Side-chain substitutions in a minibinder against a bacterial cupin protein

The target is a bacterial cupin type-2 domain-containing protein, and the sequence used here may cover just one domain of it. The site consists mostly of loops, with a few strand residues alongside, and offers exposed backbone, charged side chains and small nonpolar patches.

Target sequence: MSTVITYKDIRPFQRGDGVETRLLIGKAVSDTVPFTTGTTVFPAGCSAPMHTHNCDEQVTILEGEAEASIGGNVYNLTKGDTAFAEAGSPHYFRNRGDGRLVILWVYGARDVTRTFVETGETVPHLSAGDQV

The binder is a 72-residue minibinder that meets this site with an N-terminal loop and two helices.

Starting design: NKPSPPEQIENAFKTFVDDVELIKKLSVKLQKQLKEGKLSKEEILEKAERIRNLIKNAVNVFKYAIYLVRNA

This is the structural model for those sequences.
Amino acid sequence: MSTVITYKDIRPFQRGDGVETRLLIGKAVSDTVPFTTGTTVFPAGCSAPMHTHNCDEQVTILEGEAEASIGGNVYNLTKGDTAFAEAGSPHYFRNRGDGRLVILWVYGARDVTRTFVETGETVPHLSAGDQV
Amino acid sequence: NKPSPPEQIENAFKTFVDDVELIKKLSVKLQKQLKEGKLSKEEILEKAERIRNLIKNAVNVFKYAIYLVRNA
């Protein structure tokens, strides 16, 4: 129903360590949309553990600098750079800097999961267990 | 080109070494700044929080390196 999302009105999901995720487009907005999009803000020094998803993911850097590990390679990304992680590919994005990192992500599914490599645990995206 | 499994393991351990070096560098710098007495409480907390976050990240990279060895 909603054509426009007013970013400042979004209530962020708290992922631990001050990491915040804001949903943009997904199943809460549309009964038919085949993807899920949003942003994540990482305070200085923050990241998530190595993980996989049940779908493809595109990540674009909106602010700051990111270190990304994708499929075993490490990349340094700056504003405008875009990374792609295939479904099942282990990856992370990290903020090693002293300012904040903002990423825009796109998942190629309506129902997204995260599997943590260390534990093998799978949780729904933005569920209580979806923590850094 | 996708790195080979041995290369992936080497890359993960190198990333961990780089993390430890950064954590040490920032910790030594903060120690010196504390001795100088010029940082506010808020500045001390901000710098310490960054170091704590980096420590957590280094542990996560090390755990991934162990995962790679197990699955090699």

All structures and binding effects described here are computed, and none has been measured in a laboratory. Each round makes one substitution in the running best, which is initially the starting design, and the substitution is carried forward only if the variant ranks higher.

Round 1 tries R50Y in helix 2, and predicted binding is weaker. The binder's arginine lies against target A44, G97 and D98 and hydrogen-bonds to the backbone of R96 and G97. The tyrosine variant has no reliable placement on the target. A rigid ring with one hydroxyl is probably a poor substitute for arginine's flexible reach and multiple hydrogen-bond donors.

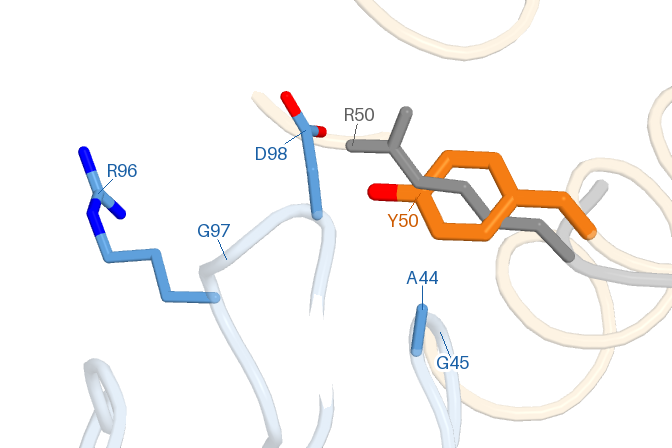
R50Y beside target A44, R96, G97 and D98, with the old side chain in gray, the new one in orange and target residues in blue. The close-ups each come from a single predicted structure, whose polar contacts are dashed; some don't hold up in repeat predictions, and the text doesn't count them.

In round 2, P3Q in the N-terminal loop ranks lower. The proline rests on target G72 and N73, whereas with glutamine the binding geometry is uncertain. Proline restricts its own backbone, so it may hold the loop in a shape that suits this surface.

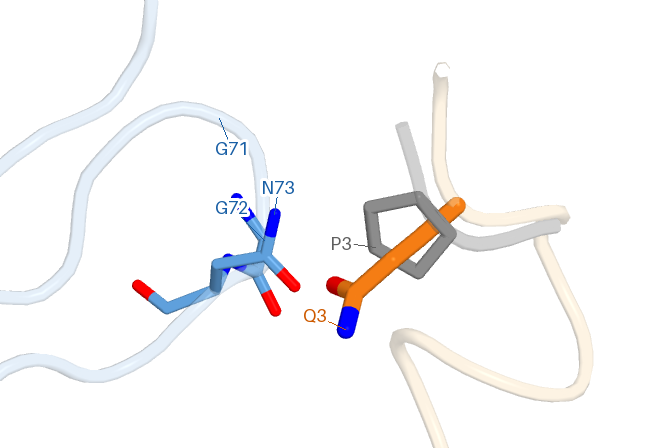
P3Q, with the variant laid onto the earlier design's pose, near target G71, G72 and N73.

Round 3 makes D19Q in helix 1, which weakens predicted binding. The aspartate forms salt bridges with target R94 and R96, and the variant cannot be placed with confidence. Glutamine is polar but neutral, which suggests that the negative charge matters beside these arginines.

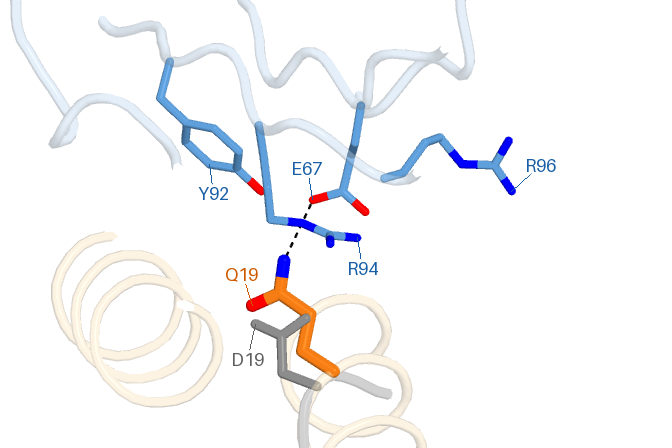
D19Q with target E67, Y92, R94 and R96.

V61W, in round 4, ranks below the running best. The valine on helix 2 only grazes target Y92 and R94, and no dependable complex emerges with tryptophan. Light contact need not mean spare room, and the large indole may crowd the target's strands.

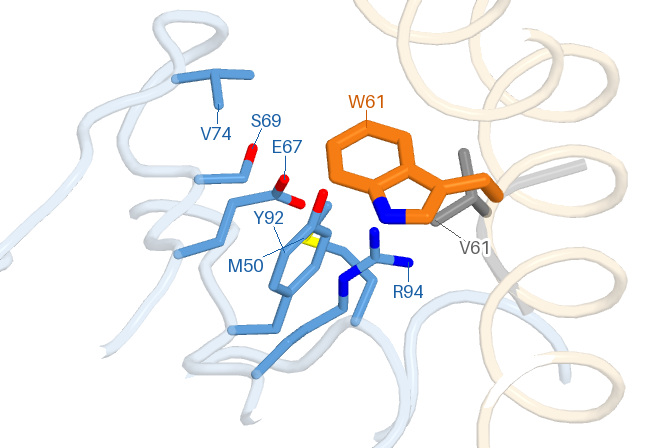
V61W, with the variant laid onto the earlier design's pose, among target M50, E67, V74, Y92 and R94.

Predicted binding is weaker with K56Y in round 5. This helix 2 lysine makes a salt bridge with target D17 and a hydrogen bond to the backbone of V132. The variant's position is unresolved, but tyrosine has no positive charge to offer D17, a likely reason for the drop.

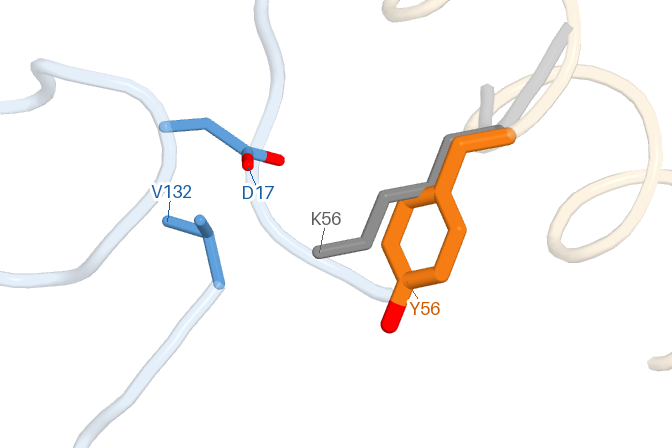
K56Y next to target D17 and V132.

Round 6 introduces N53M in helix 2, and the variant ranks lower. The asparagine hydrogen-bonds to the backbone of target A44 and sits against G45 and C46. Methionine cannot make the same hydrogen bond, although without a trustworthy model of its complex the cause stays open.

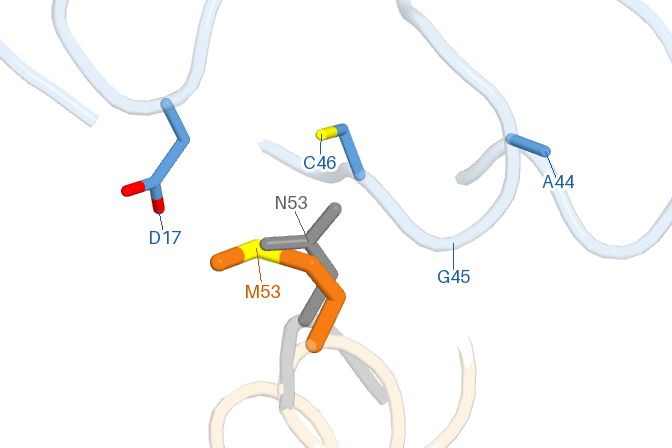
N53M with target D17, A44, G45 and C46.

In round 7, R50P gives weaker predicted binding. The arginine's hydrogen bonds to the backbone of target R96 and G97 are no longer possible, and the binder finds no well-defined position. Proline also lacks a backbone NH and may distort helix 2.

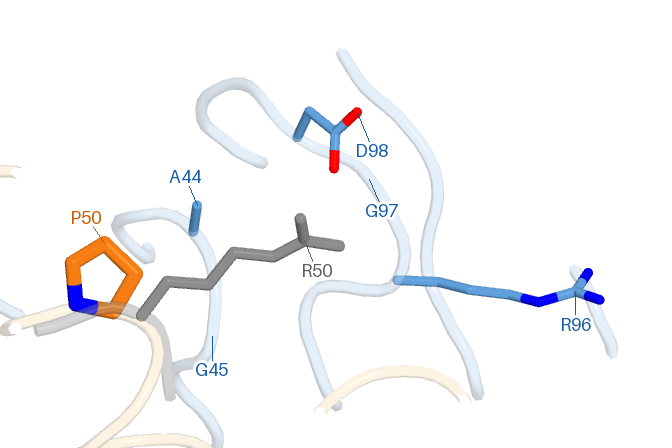
R50P near target A44, R96, G97 and D98.

Round 8 tries N11I in helix 1, and predicted binding is stronger. The asparagine hydrogen-bonds to the backbone of target G72, while isoleucine just brushes G72, N73 and V74. Such light contact explains little, though a nonpolar side chain may suit V74, and an exposed hydrogen bond often gains little over one to water. N11I enters the running best.

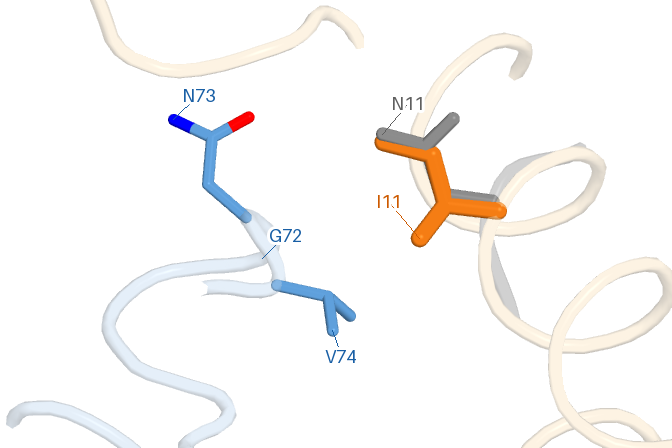
N11I beside target G72, N73 and V74.

R50F, in round 9, ranks far lower. Phenylalanine can neither donate arginine's hydrogen bonds to the target backbone nor complement the charge of target D98, and the variant has no convincing bound arrangement. Taken with tyrosine and proline, this suggests that the position depends on arginine's polar end.

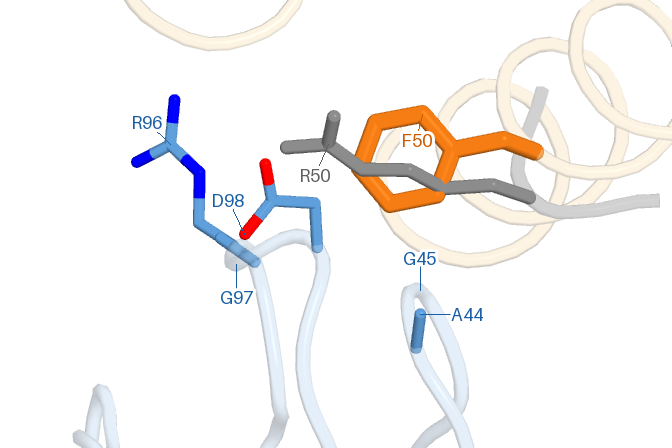
R50F with target A44, R96, G97 and D98.

Round 10 makes D18A in helix 1, and predicted binding is much weaker. The aspartate has only marginal contact with target R96, yet the alanine variant cannot be positioned reliably. The contacts do not account for so large a loss, although longer-range attraction to the arginine may contribute.

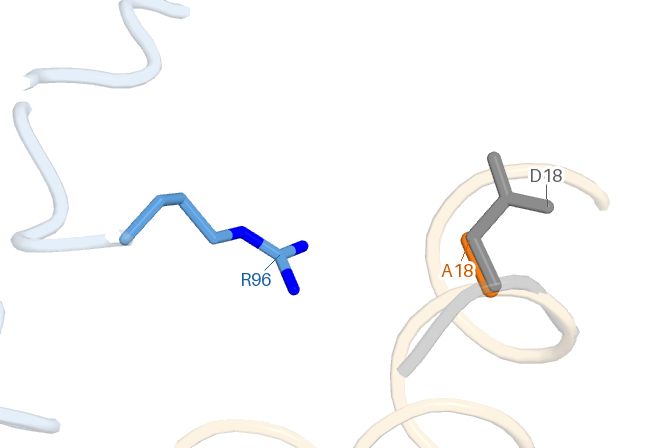
D18A next to target R96.

With P3Y in round 11, the design ranks far lower. Proline's fit against target G72 and N73 gives way to an uncertain complex. Both an amide and an aromatic ring fall short here, consistent with a need for proline's compact shape or stiff backbone.

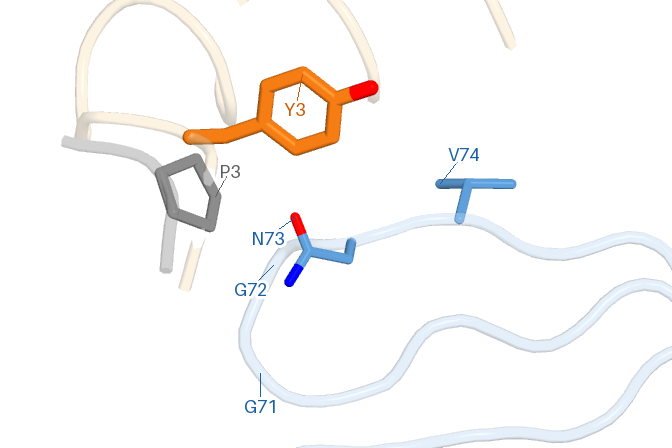
P3Y near target G71, G72, N73 and V74.

Round 12 tests E46K in helix 2, which ranks higher. The glutamate has no persistent contact with the target, and the lysine just reaches target D98. Reversing the charge near an acidic residue plausibly turns mild repulsion into attraction, even without a salt bridge. The running best now carries N11I and E46K.

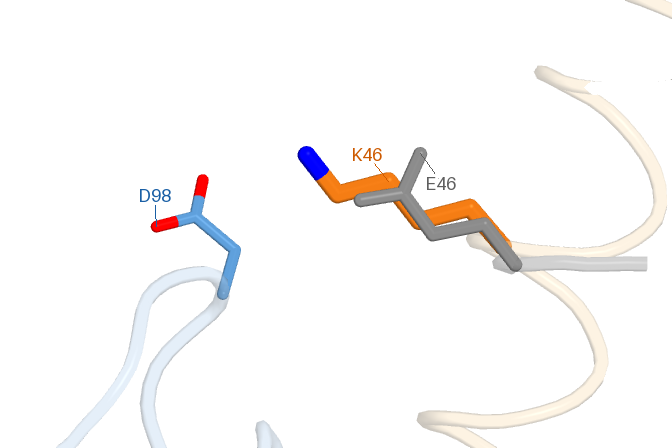
E46K beside target D98.

In round 13, L54V in helix 2 makes predicted binding much weaker. Leucine nestles against target G45 and R96, whereas valine keeps only a faint contact with G45. The shorter side chain apparently cannot span the gap, and its branching close to the backbone is also less favorable in a helix.

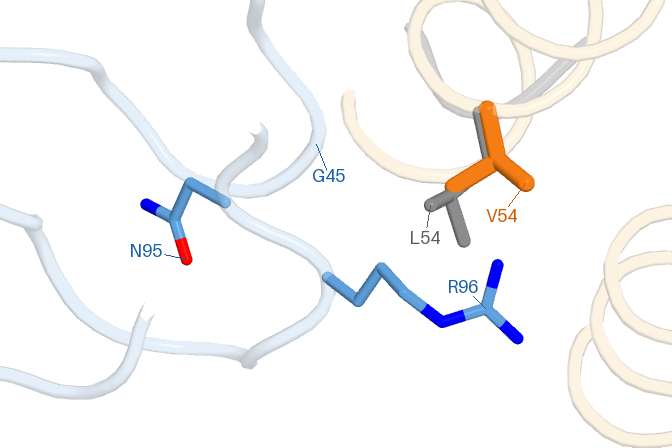
L54V with target G45, N95 and R96.

N53W ranks far lower in round 14. Asparagine's hydrogen bond to target A44 and its fit against G45 and C46 are given up, and no credible placement replaces them. The indole may be hard to accommodate against this loop in the current design.

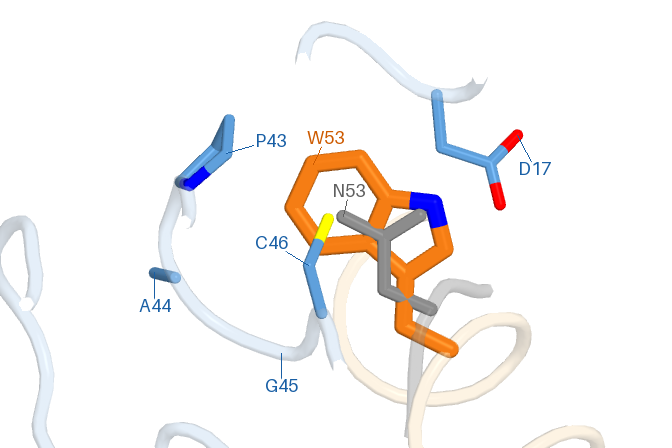
N53W near target D17, A44, G45 and C46.

Round 15 makes N57G in helix 2, and predicted binding is much stronger. The asparagine hydrogen-bonds to the backbone of target G45 and leans on S47, while glycine only skims S47 and R94. These local contacts do not explain the gain, and glycine usually destabilizes a helix. One possibility is that removing the side chain lets the rest of helix 2 settle more closely onto the target. N57G joins N11I and E46K in the running best.

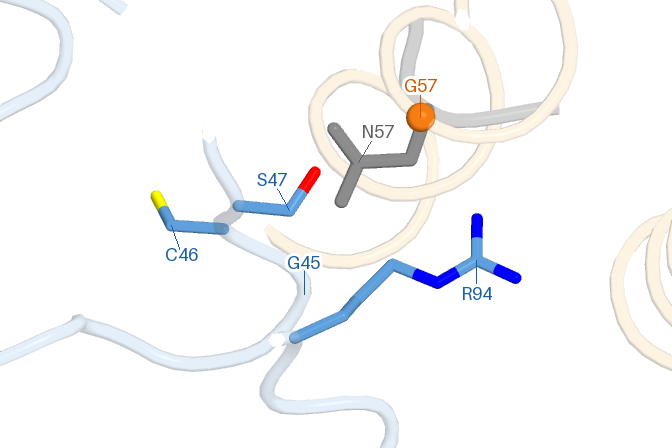
N57G with target G45, C46, S47 and R94.

In round 16, I11W ranks lower. The binder's isoleucine by now sits against target V74, and tryptophan does the same. Elsewhere, a close approach between the like charges of binder D19 and target E67 disappears, which should if anything help. The contacts leave the loss unexplained, though the extra bulk brings no new partner.

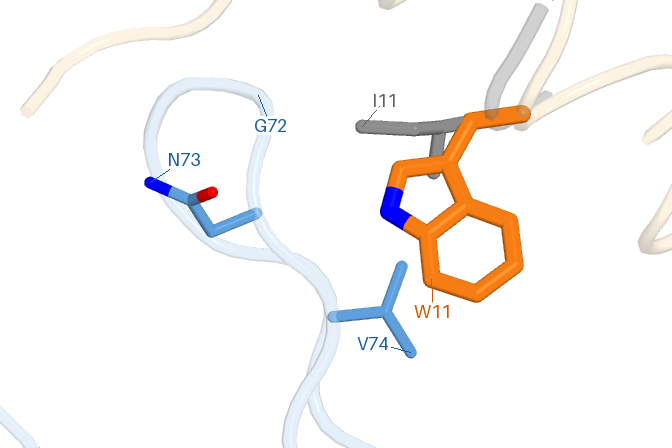
I11W beside target G72, N73 and V74.

Round 17 tries T15R in helix 1, and predicted binding is about the same. Threonine lightly touches target E67, V74 and Y92. Arginine forms a salt bridge with E67 and lies on V74, but it also comes near the positive charges of target R94 and R96. Meanwhile binder I11 loses its contact with V74, and binder D19 is no longer close to E67. The gains and costs seem to cancel, and T15 stays.

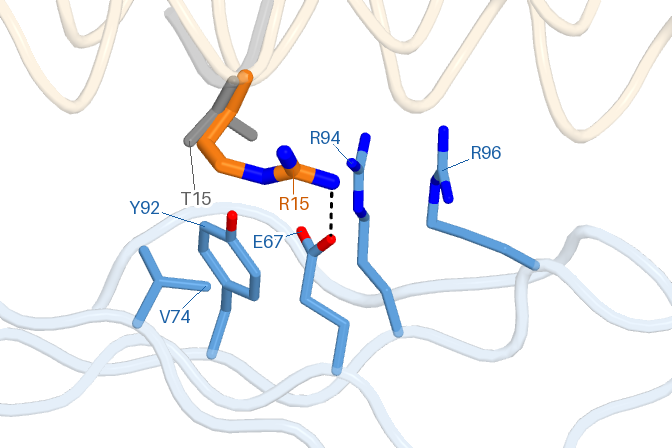
T15R among target E67, V74, Y92, R94 and R96.

N1Q, in round 18, leaves the ranking essentially unchanged. Either residue hydrogen-bonds to target N73 through its own backbone, so the length of the side chain probably matters little. The running best keeps N1.

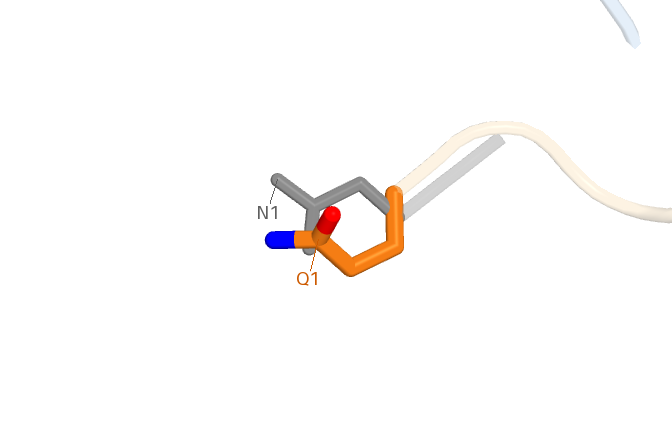
N1Q, with no target residue close enough to be drawn.

Round 19 tests N53F, which ranks about level with the running best and is not carried forward. Phenylalanine gives up the hydrogen bond to target A44, keeps contact with G45 and C46, and adds contact with D17. The added packing may offset the lost bond. Methionine and tryptophan rank lower at this position, but both are tested before N57G, so the difference could reflect either side-chain shape or the changed neighbor one helical turn away.

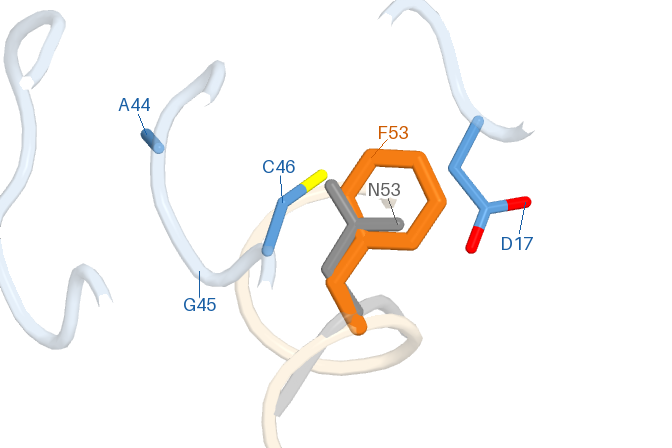
N53F with target D17, A44, G45 and C46.

The best design overall is the one from round 15, carrying N11I, E46K and N57G. It ranks far higher than the starting design, and its interface is predicted with confidence.

Final design: NKPSPPEQIEIAFKTFVDDVELIKKLSVKLQKQLKEGKLSKEEILKKAERIRNLIKGAVNVFKYAIYLVRNA

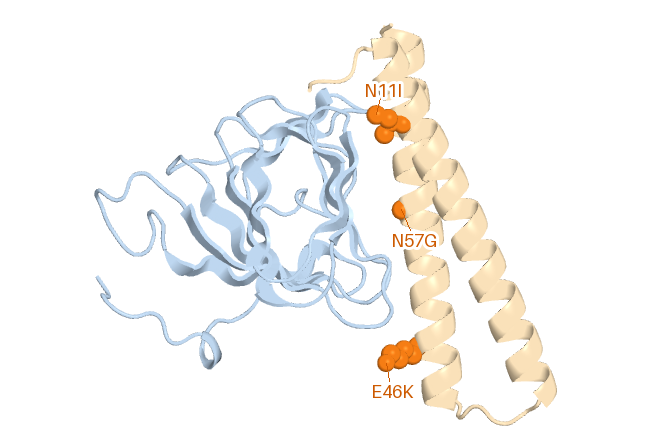
The whole final complex, with the target in pale blue, the binder in pale orange and the side chains that differ from the start as orange spheres.

Against this target, the predictions favor a binder that matches each local charge. Acidic D18 and D19 suit the basic patch formed by target R94 and R96. Binder K56 pairs with target D17, lysine is preferred to glutamate at binder position 46 near target D98, and binder R50 supplies hydrogen bonds to the target's loop backbone. Replacing D18, D19, R50 or K56 with a neutral residue weakens predicted binding in every case tried.

For shape, the predictions favor proline at binder position 3, a medium-sized nonpolar residue at 11, the reach of leucine at 54 and glycine at 57. Position 53 accepts asparagine or, alongside G57, phenylalanine, and positions 1 and 15 tolerate the alternatives tried. Further along helix 2, binder V61 rests on target Y92, while binder N60, K63, Y64 and Y67 cover target P49, M50, V117 and E118, although no round tests those four binder positions. The predictions argue against shortening L54, against aromatic residues or proline at 50, and against tryptophan at 11, 53 or 61.